A leucine on a strand, flanked by a valine and a glutamine, marks one side of a site on the 16S rRNA processing protein RimM from Bacillota. Helices bearing both nonpolar and charged side chains form the other side. All structures and outcomes described here came from a prediction model, and binding was never measured.

Target sequence: MDKITIIRRIKVKAIVTERLKQELVQQIQEGIKKMEMELSFLEQRNKKALTELTLKASPQVQAVREQFEWEKKKREEGKATLLEQLKKINVLEEGQEVLQGEVEGPVEIKLGDSWDGVLDKEIVIKDGVVVNIR

Starting design, a 66-residue minibinder: DAERRFLRLLYFQFSLYAEESGDDDDDDEFSESMREAIRYAERLLRDGEDPADVSVKAVAYLLELR

Co-folded model of the target and the binder:
Amino acid sequence: MDKITIIRRIKVKAIVTERLKQELVQQIQEGIKKMEMELSFLEQRNKKALTELTLKASPQVQAVREQFEWEKKKREEGKATLLEQLKKINVLEEGQEVLQGEVEGPVEIKLGDSWDGVLDKEIVIKDGVVVNIR
Amino acid sequence: DAERRFLRLLYFQFSLYAEESGDDDDDDEFSESMREAIRYAERLLRDGEDPADVSVKAVAYLLELR
């Protein structure tokens, strides 16, 4: 029987539950707290470094200031992204499906297979259990 | 198992970000940038970094790839 094997990426979606929302919120809040701590450390270290370079009349003062502002801006942007994600999670409806990942693997195509059935597979998970394959 | 749960939730974070950017058809739902950011996160976890630090660094890495 003639067959061919191809590689497919298959989407994994999760059903939104209160448990899932709480896990994601906790993970994001931990990230936000970490970024807040890093911003505090950057501020303290940068202030000390700029004071020392200014007292020495160092020509590097401006470059150090610019690097600090770039590092600060990147972390502030990351924090804003995480805060926006918290808002999106809070409005997700229970029972809604959200993308959780993908898996990749071989799939065999044989004469007689339904072409649409080969192309349109997804895996749906609810609280760690596969509940649908479509 | 805690590591797999973390990465699963990190995929959620990336997906929410990607949907924010793409409006018409969810194209590139799993873009190469997202895959590279996940591989980066996996490497950091393997090196023993704290997951909270990994999350922050992975998001920053994804933003730089875009």

Each trial mutated the binder and was compared with the reference, meaning the best design up to that point.

Trial 1 changed alanine 52 to aspartate, in the third helix, and was computed to be unfavorable. The model could not place the binder reliably with either residue, so no contact explained the result.

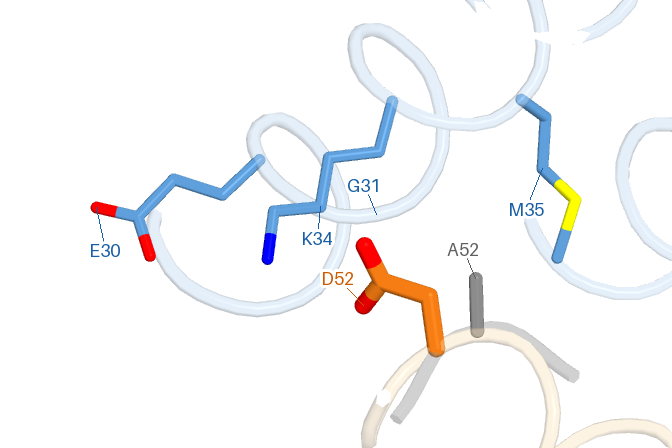
Alanine 52 (gray) to aspartate (orange) near target Glu30, Gly31, Lys34 and Met35 (blue), with the old binder laid onto the new pose. Each close-up shows one of several predicted models, with close polar atoms joined by dashes; a bond that most other predictions lack is treated as absent in the text.

In trial 2, serine 31 to arginine in the second helix was predicted to be helpful. The binder now took up a defined position, with Arg31 lying against target Leu99 and forming a salt bridge with target Glu102. That charge pair probably outweighed any repulsion from the target's nearby Lys11. This design became the reference.

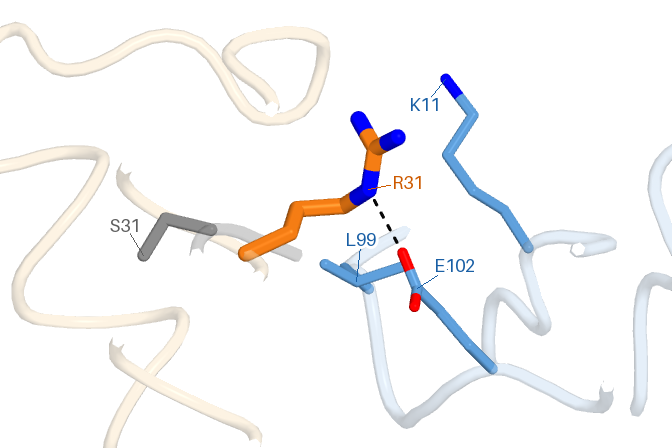
Serine 31 to arginine beside target Lys11, Leu99 and Glu102, with the old binder laid onto the new pose.

Serine 15 to valine, in the first helix, made the design in trial 3 more likely to bind, by the model. Serine had touched target Leu99 and hydrogen bonded to its backbone; valine kept only the packing, which a nonpolar side chain may do better. Elsewhere, binder Phe6 gained a backbone hydrogen bond with target Gln27, while binder Tyr17 lost its hydrogen bond to target Gln85. Val15 was carried forward.

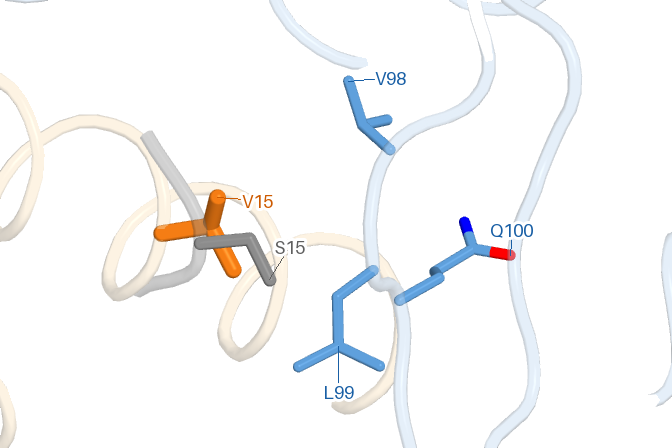
Serine 15 to valine, with target Val98, Leu99 and Gln100.

Trial 4 combined leucine 10 to tyrosine with valine 15 to methionine and was predicted to be strongly deleterious. Leu10 had only grazed target Gln27, and Val15 had rested on target Leu99. The variant had no dependable placement. Added bulk on the first helix may have spoiled the fit, but neither mutation could be singled out.

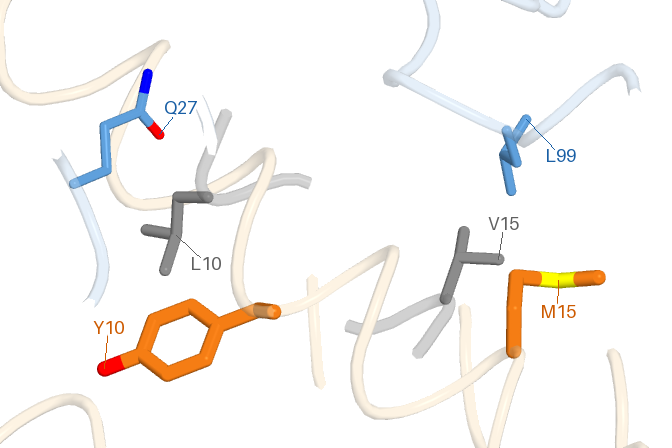
Valine 15 to methionine and leucine 10 to tyrosine, with target Gln27 and Leu99.

Leucine 16 to tryptophan, in trial 5, was computed to be highly unfavorable. From the first helix, Leu16 had packed against target Ile89 and made a backbone hydrogen bond with target Lys88. With tryptophan the model no longer settled on a binding mode, suggesting that the large ring was hard to accommodate.

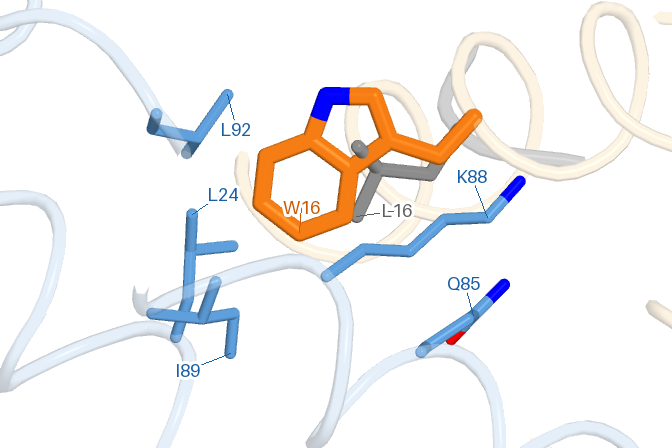
Leucine 16 to tryptophan among target Leu24, Gln85, Lys88, Ile89 and Leu92.

Trial 6 paired glutamine 13 to threonine with alanine 52 to glutamate, a combination predicted to be very harmful. Gln13, in the first helix, had hydrogen bonded to target Gln27 and Gln85 and touched target Ile28, while Ala52 had sat against target Lys34. The complex became uncertain. Threonine was probably too short to bridge those glutamines, although the glutamate may also have contributed.

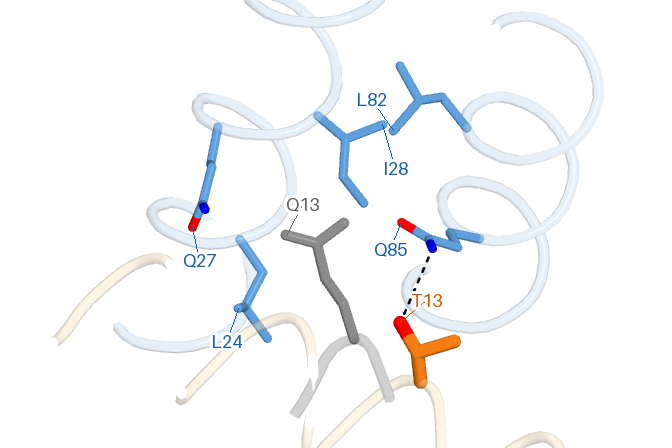
Glutamine 13 to threonine, with target Gln27, Ile28 and Gln85.

With arginine 8 to lysine and tyrosine 17 to tryptophan, the design in trial 7 was much less likely to bind, by the model. Both first-helix positions kept their target partners, Gln100 for residue 8 and Thr81 for residue 17. The contacts did not account for so large a drop.

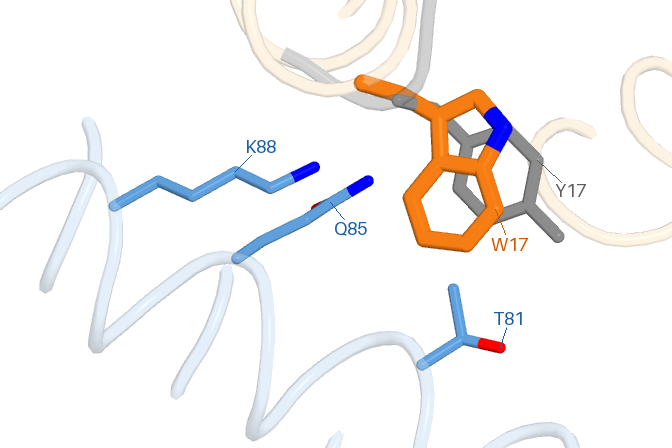
Tyrosine 17 to tryptophan near target Thr81, Gln85 and Lys88.

Trial 8 changed leucine 9 to phenylalanine in the first helix and aspartate 25 to glutamate in a loop, and was predicted to be strongly deleterious. Phe9 met target Glu23, Leu24 and Gln27 as leucine had, and Glu25 made fuller contact with target Leu99. However, binder Phe6 lost its backbone hydrogen bond with target Gln27, and binder Phe12 left target Leu20. The ring may have nudged the helix out of place, though its effect was not isolated.

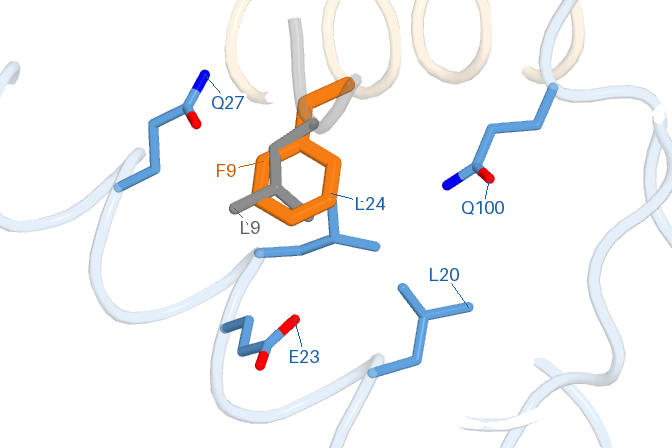
Leucine 9 to phenylalanine, with target Leu20, Glu23, Leu24 and Gln27.

Tyrosine 11 to lysine, in trial 9, was predicted to be neutral. The tyrosine had reached from the first helix across target Leu99, Gln100 and Gly101, whereas lysine only brushed Gln100. Binder Phe12 replaced binder Arg8 against that glutamine, binder Val15 left target Leu99, and binder Arg31 was no longer close to the like charge of target Lys11. The aromatic ring seemed dispensable, but the reference stayed unchanged.

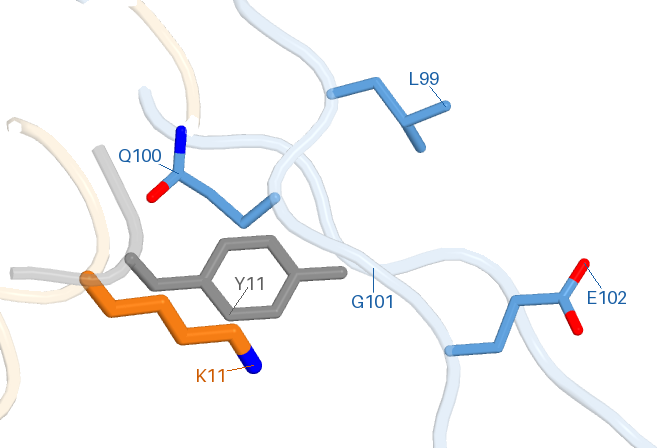
Tyrosine 11 to lysine alongside target Leu99, Gln100, Gly101 and Glu102.

In trial 10, alanine 52 to serine was computed to be unfavorable. Serine still touched target Lys34, but the salt bridge from binder Asp50 to that lysine disappeared. Together with the earlier aspartate, this suggested a preference for a small, nonpolar residue that supports the helix.

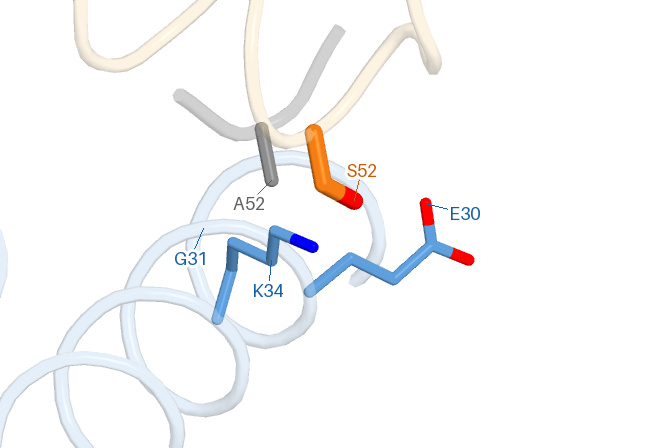
Alanine 52 to serine, with target Glu30, Gly31 and Lys34.

Trial 11 introduced tyrosine 17 to alanine and glutamate 20 to serine, both in the first helix, and was predicted to be beneficial. Ala17 gave up the packing against target Thr81 and lightly touched target Gln85 and Lys88. Glu20 had lain against target Glu84 and Lys88, while Ser20 made no lasting contact. Relief of repulsion between the glutamates was a plausible cause, but the smaller residue 17 could also have helped. Both mutations entered the reference.

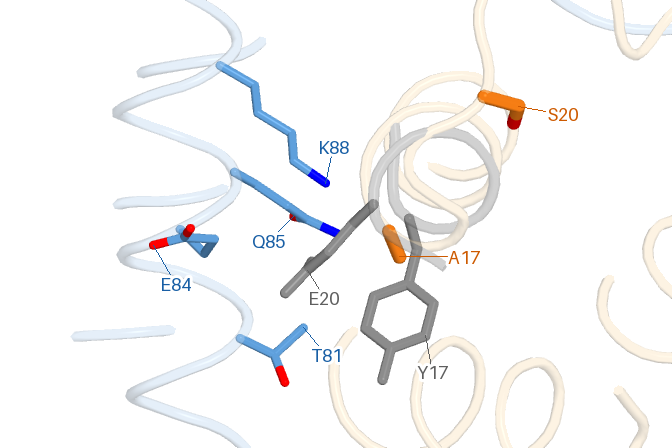
Tyrosine 17 to alanine and glutamate 20 to serine, with target Thr81, Glu84, Gln85 and Lys88.

Valine 56 to serine left the design in trial 12 less likely to bind, by the model. This third-helix valine had contacted target Met35 and Leu82, and serine reached only Met35. A small hydroxyl group was presumably a poor match for that nonpolar patch.

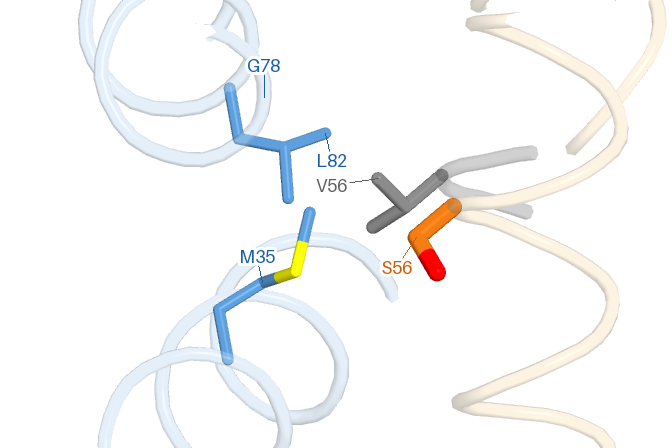
Valine 56 to serine near target Met35, Gly78 and Leu82.

Trial 13, tyrosine 11 to arginine with leucine 16 to tryptophan, was predicted to be harmful. Arg11 gave up target Leu99 and Gly101 but hydrogen bonded to the backbone of target Gln100, and binder Arg8 gained a salt bridge with target Glu23. Trp16 kept target Ile89 and traded target Gln85 and Lys88 for Leu24, Leu92 and Val98, while binder Phe12 lost Leu92. The tryptophan may have competed with its neighbor for room.

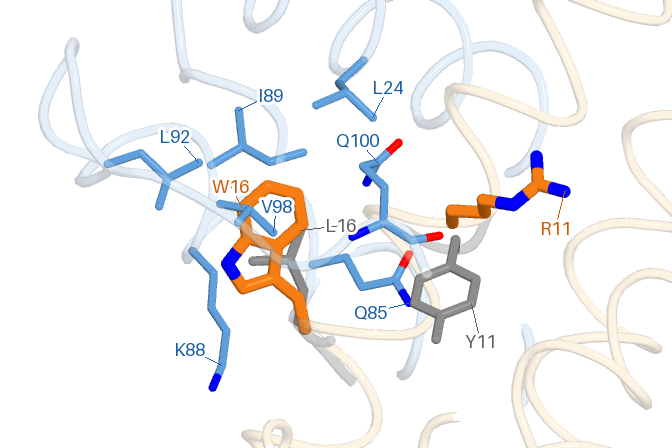
Leucine 16 to tryptophan and tyrosine 11 to arginine, with target Leu24, Ile89, Leu92, Val98 and Gln100.

Tyrosine 40 to leucine and alanine 52 to proline, in trial 14, were together computed to be highly unfavorable. Tyr40, in the second helix, had made no consistent target contact, and Ala52 had adjoined target Lys34. The variant could not be placed with confidence. Proline might have distorted the third helix, or losing the tyrosine might have disturbed the binder's fold.

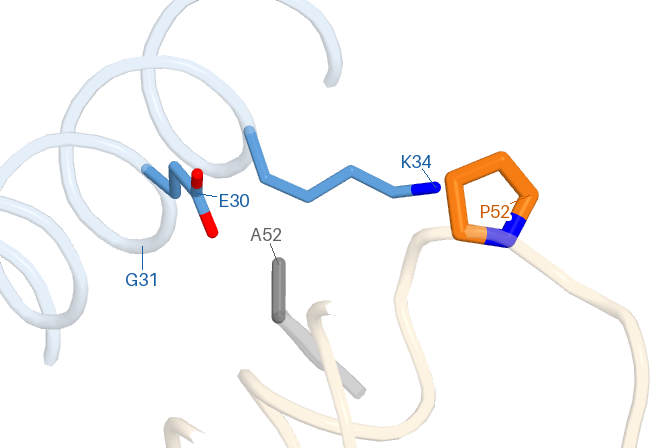
Alanine 52 to proline near target Glu30, Gly31 and Lys34, with the variant laid onto the earlier design's pose.

In trial 15, leucine 16 to serine was predicted to be strongly deleterious. Serine kept the backbone hydrogen bond with target Lys88 and added a hydrogen bond to the same residue, but lost the packing against target Gln85, Lys88 and Ile89. Binder Phe12 shifted from target Leu20 and Val98 to Ile89. A polar bond apparently could not replace leucine's nonpolar bulk.

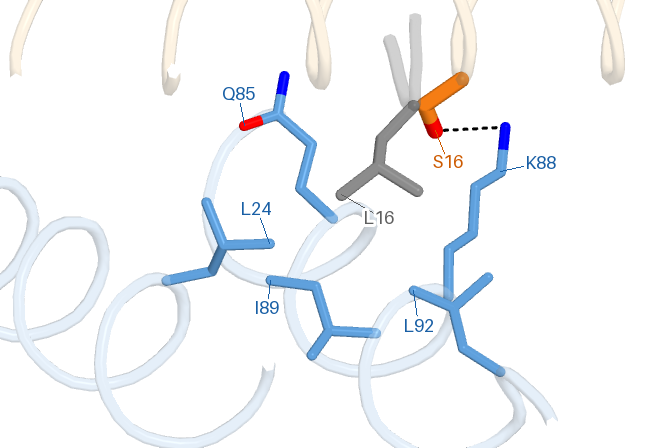
Leucine 16 to serine, with target Gln85, Lys88 and Ile89.

Trial 16 joined leucine 16 to tryptophan with alanine 52 to proline, giving a design far less likely to bind, by the model. The original residues had engaged target Gln85, Lys88, Ile89 and Lys34, but no trustworthy complex remained for comparison. Crowding at position 16 and backbone strain at position 52 were both possible causes.

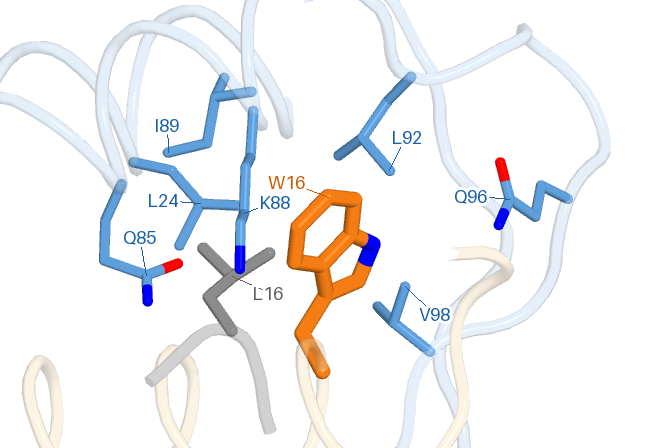
Leucine 16 to tryptophan, with target Leu24, Lys88, Ile89, Leu92, Gln96 and Val98.

Leucine 16 to tryptophan with valine 56 to isoleucine, in trial 17, was predicted to be very harmful. Ile56 kept valine's contacts with target Met35 and Leu82. Trp16 lay against target Leu24, Lys88, Ile89 and Leu92, but lacked leucine's contact with Gln85 and its backbone hydrogen bond with Lys88. Trial 5 made tryptophan the likelier cause, although isoleucine was not tested alone.

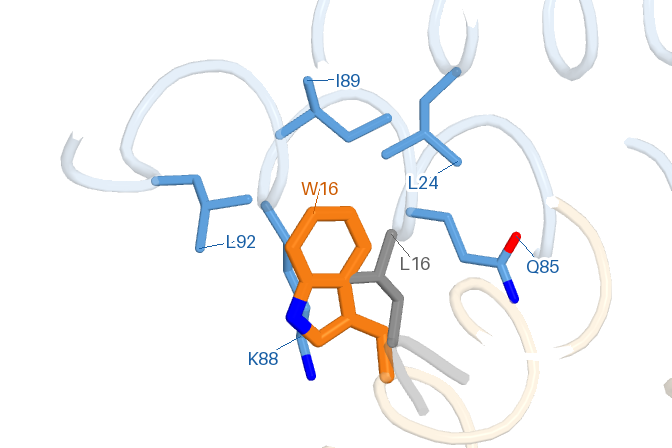
Leucine 16 to tryptophan beside target Leu24, Gln85, Lys88, Ile89 and Leu92.

Trial 18 changed tyrosine 11 to arginine and phenylalanine 12 to isoleucine, and was computed to be favorable. Arg11 retained only target Gln100. Ile12 kept target Leu20, Leu24 and Val98 and exchanged Leu92 for Gln100. Binder Arg8 gained a salt bridge with target Glu23 and binder Arg31 packed against target Glu102, while binder Gln13 and Leu16 lost their backbone hydrogen bonds with the target. The Arg8 bridge had also accompanied Arg11 in trial 13, and isoleucine may have fitted the nonpolar cluster more easily, but the credit could not be divided. Both mutations were kept.

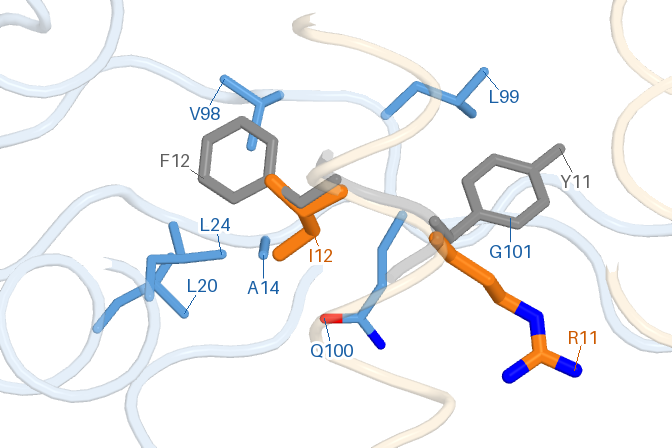
Phenylalanine 12 to isoleucine and tyrosine 11 to arginine, with target Leu20, Leu24, Val98, Leu99 and Gln100.

The design from trial 18 was the best overall, carrying Arg11, Ile12, Val15, Ala17, Ser20 and Arg31. Its interface was confidently predicted, and by the model it was far more likely to bind than the starting design.

Final design: DAERRFLRLLRIQFVLAAESSGDDDDDDEFRESMREAIRYAERLLRDGEDPADVSVKAVAYLLELR

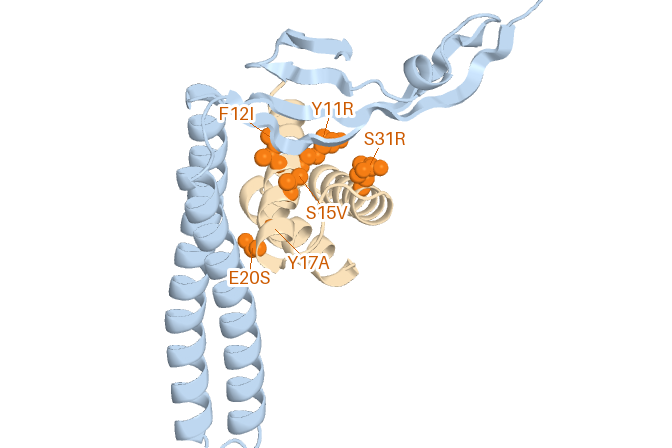
The final complex, with the target pale blue, the binder pale orange and the side chains that differ from the start as orange spheres.

The predictions favored a first helix presenting medium-sized aliphatic side chains: Leu9 and Ile12 around target Leu24, Val15 on target Leu99, and Leu16 on target Ile89. Among them, binder Gln13 linked target Gln27 and Gln85 through hydrogen bonds. On the third helix, the model preferred a small Ala52 beside target Lys34 and a nonpolar Val56 on target Met35. The favored design also paired opposite charges, with binder Arg31 and Arg35 at target Glu102, binder Arg8 at target Glu23, binder Asp26 at target Lys11, and binder Asp50 and Asp53 at target Lys34.

The predictions argued against tryptophan or serine at binder position 16, aspartate or serine at 52, and serine at 56. With less certainty, because the mutations came in pairs, they also argued against larger residues at 9, 10, 15 and 17, a shorter one at 13, proline at 52, and an acidic side chain facing target Glu84.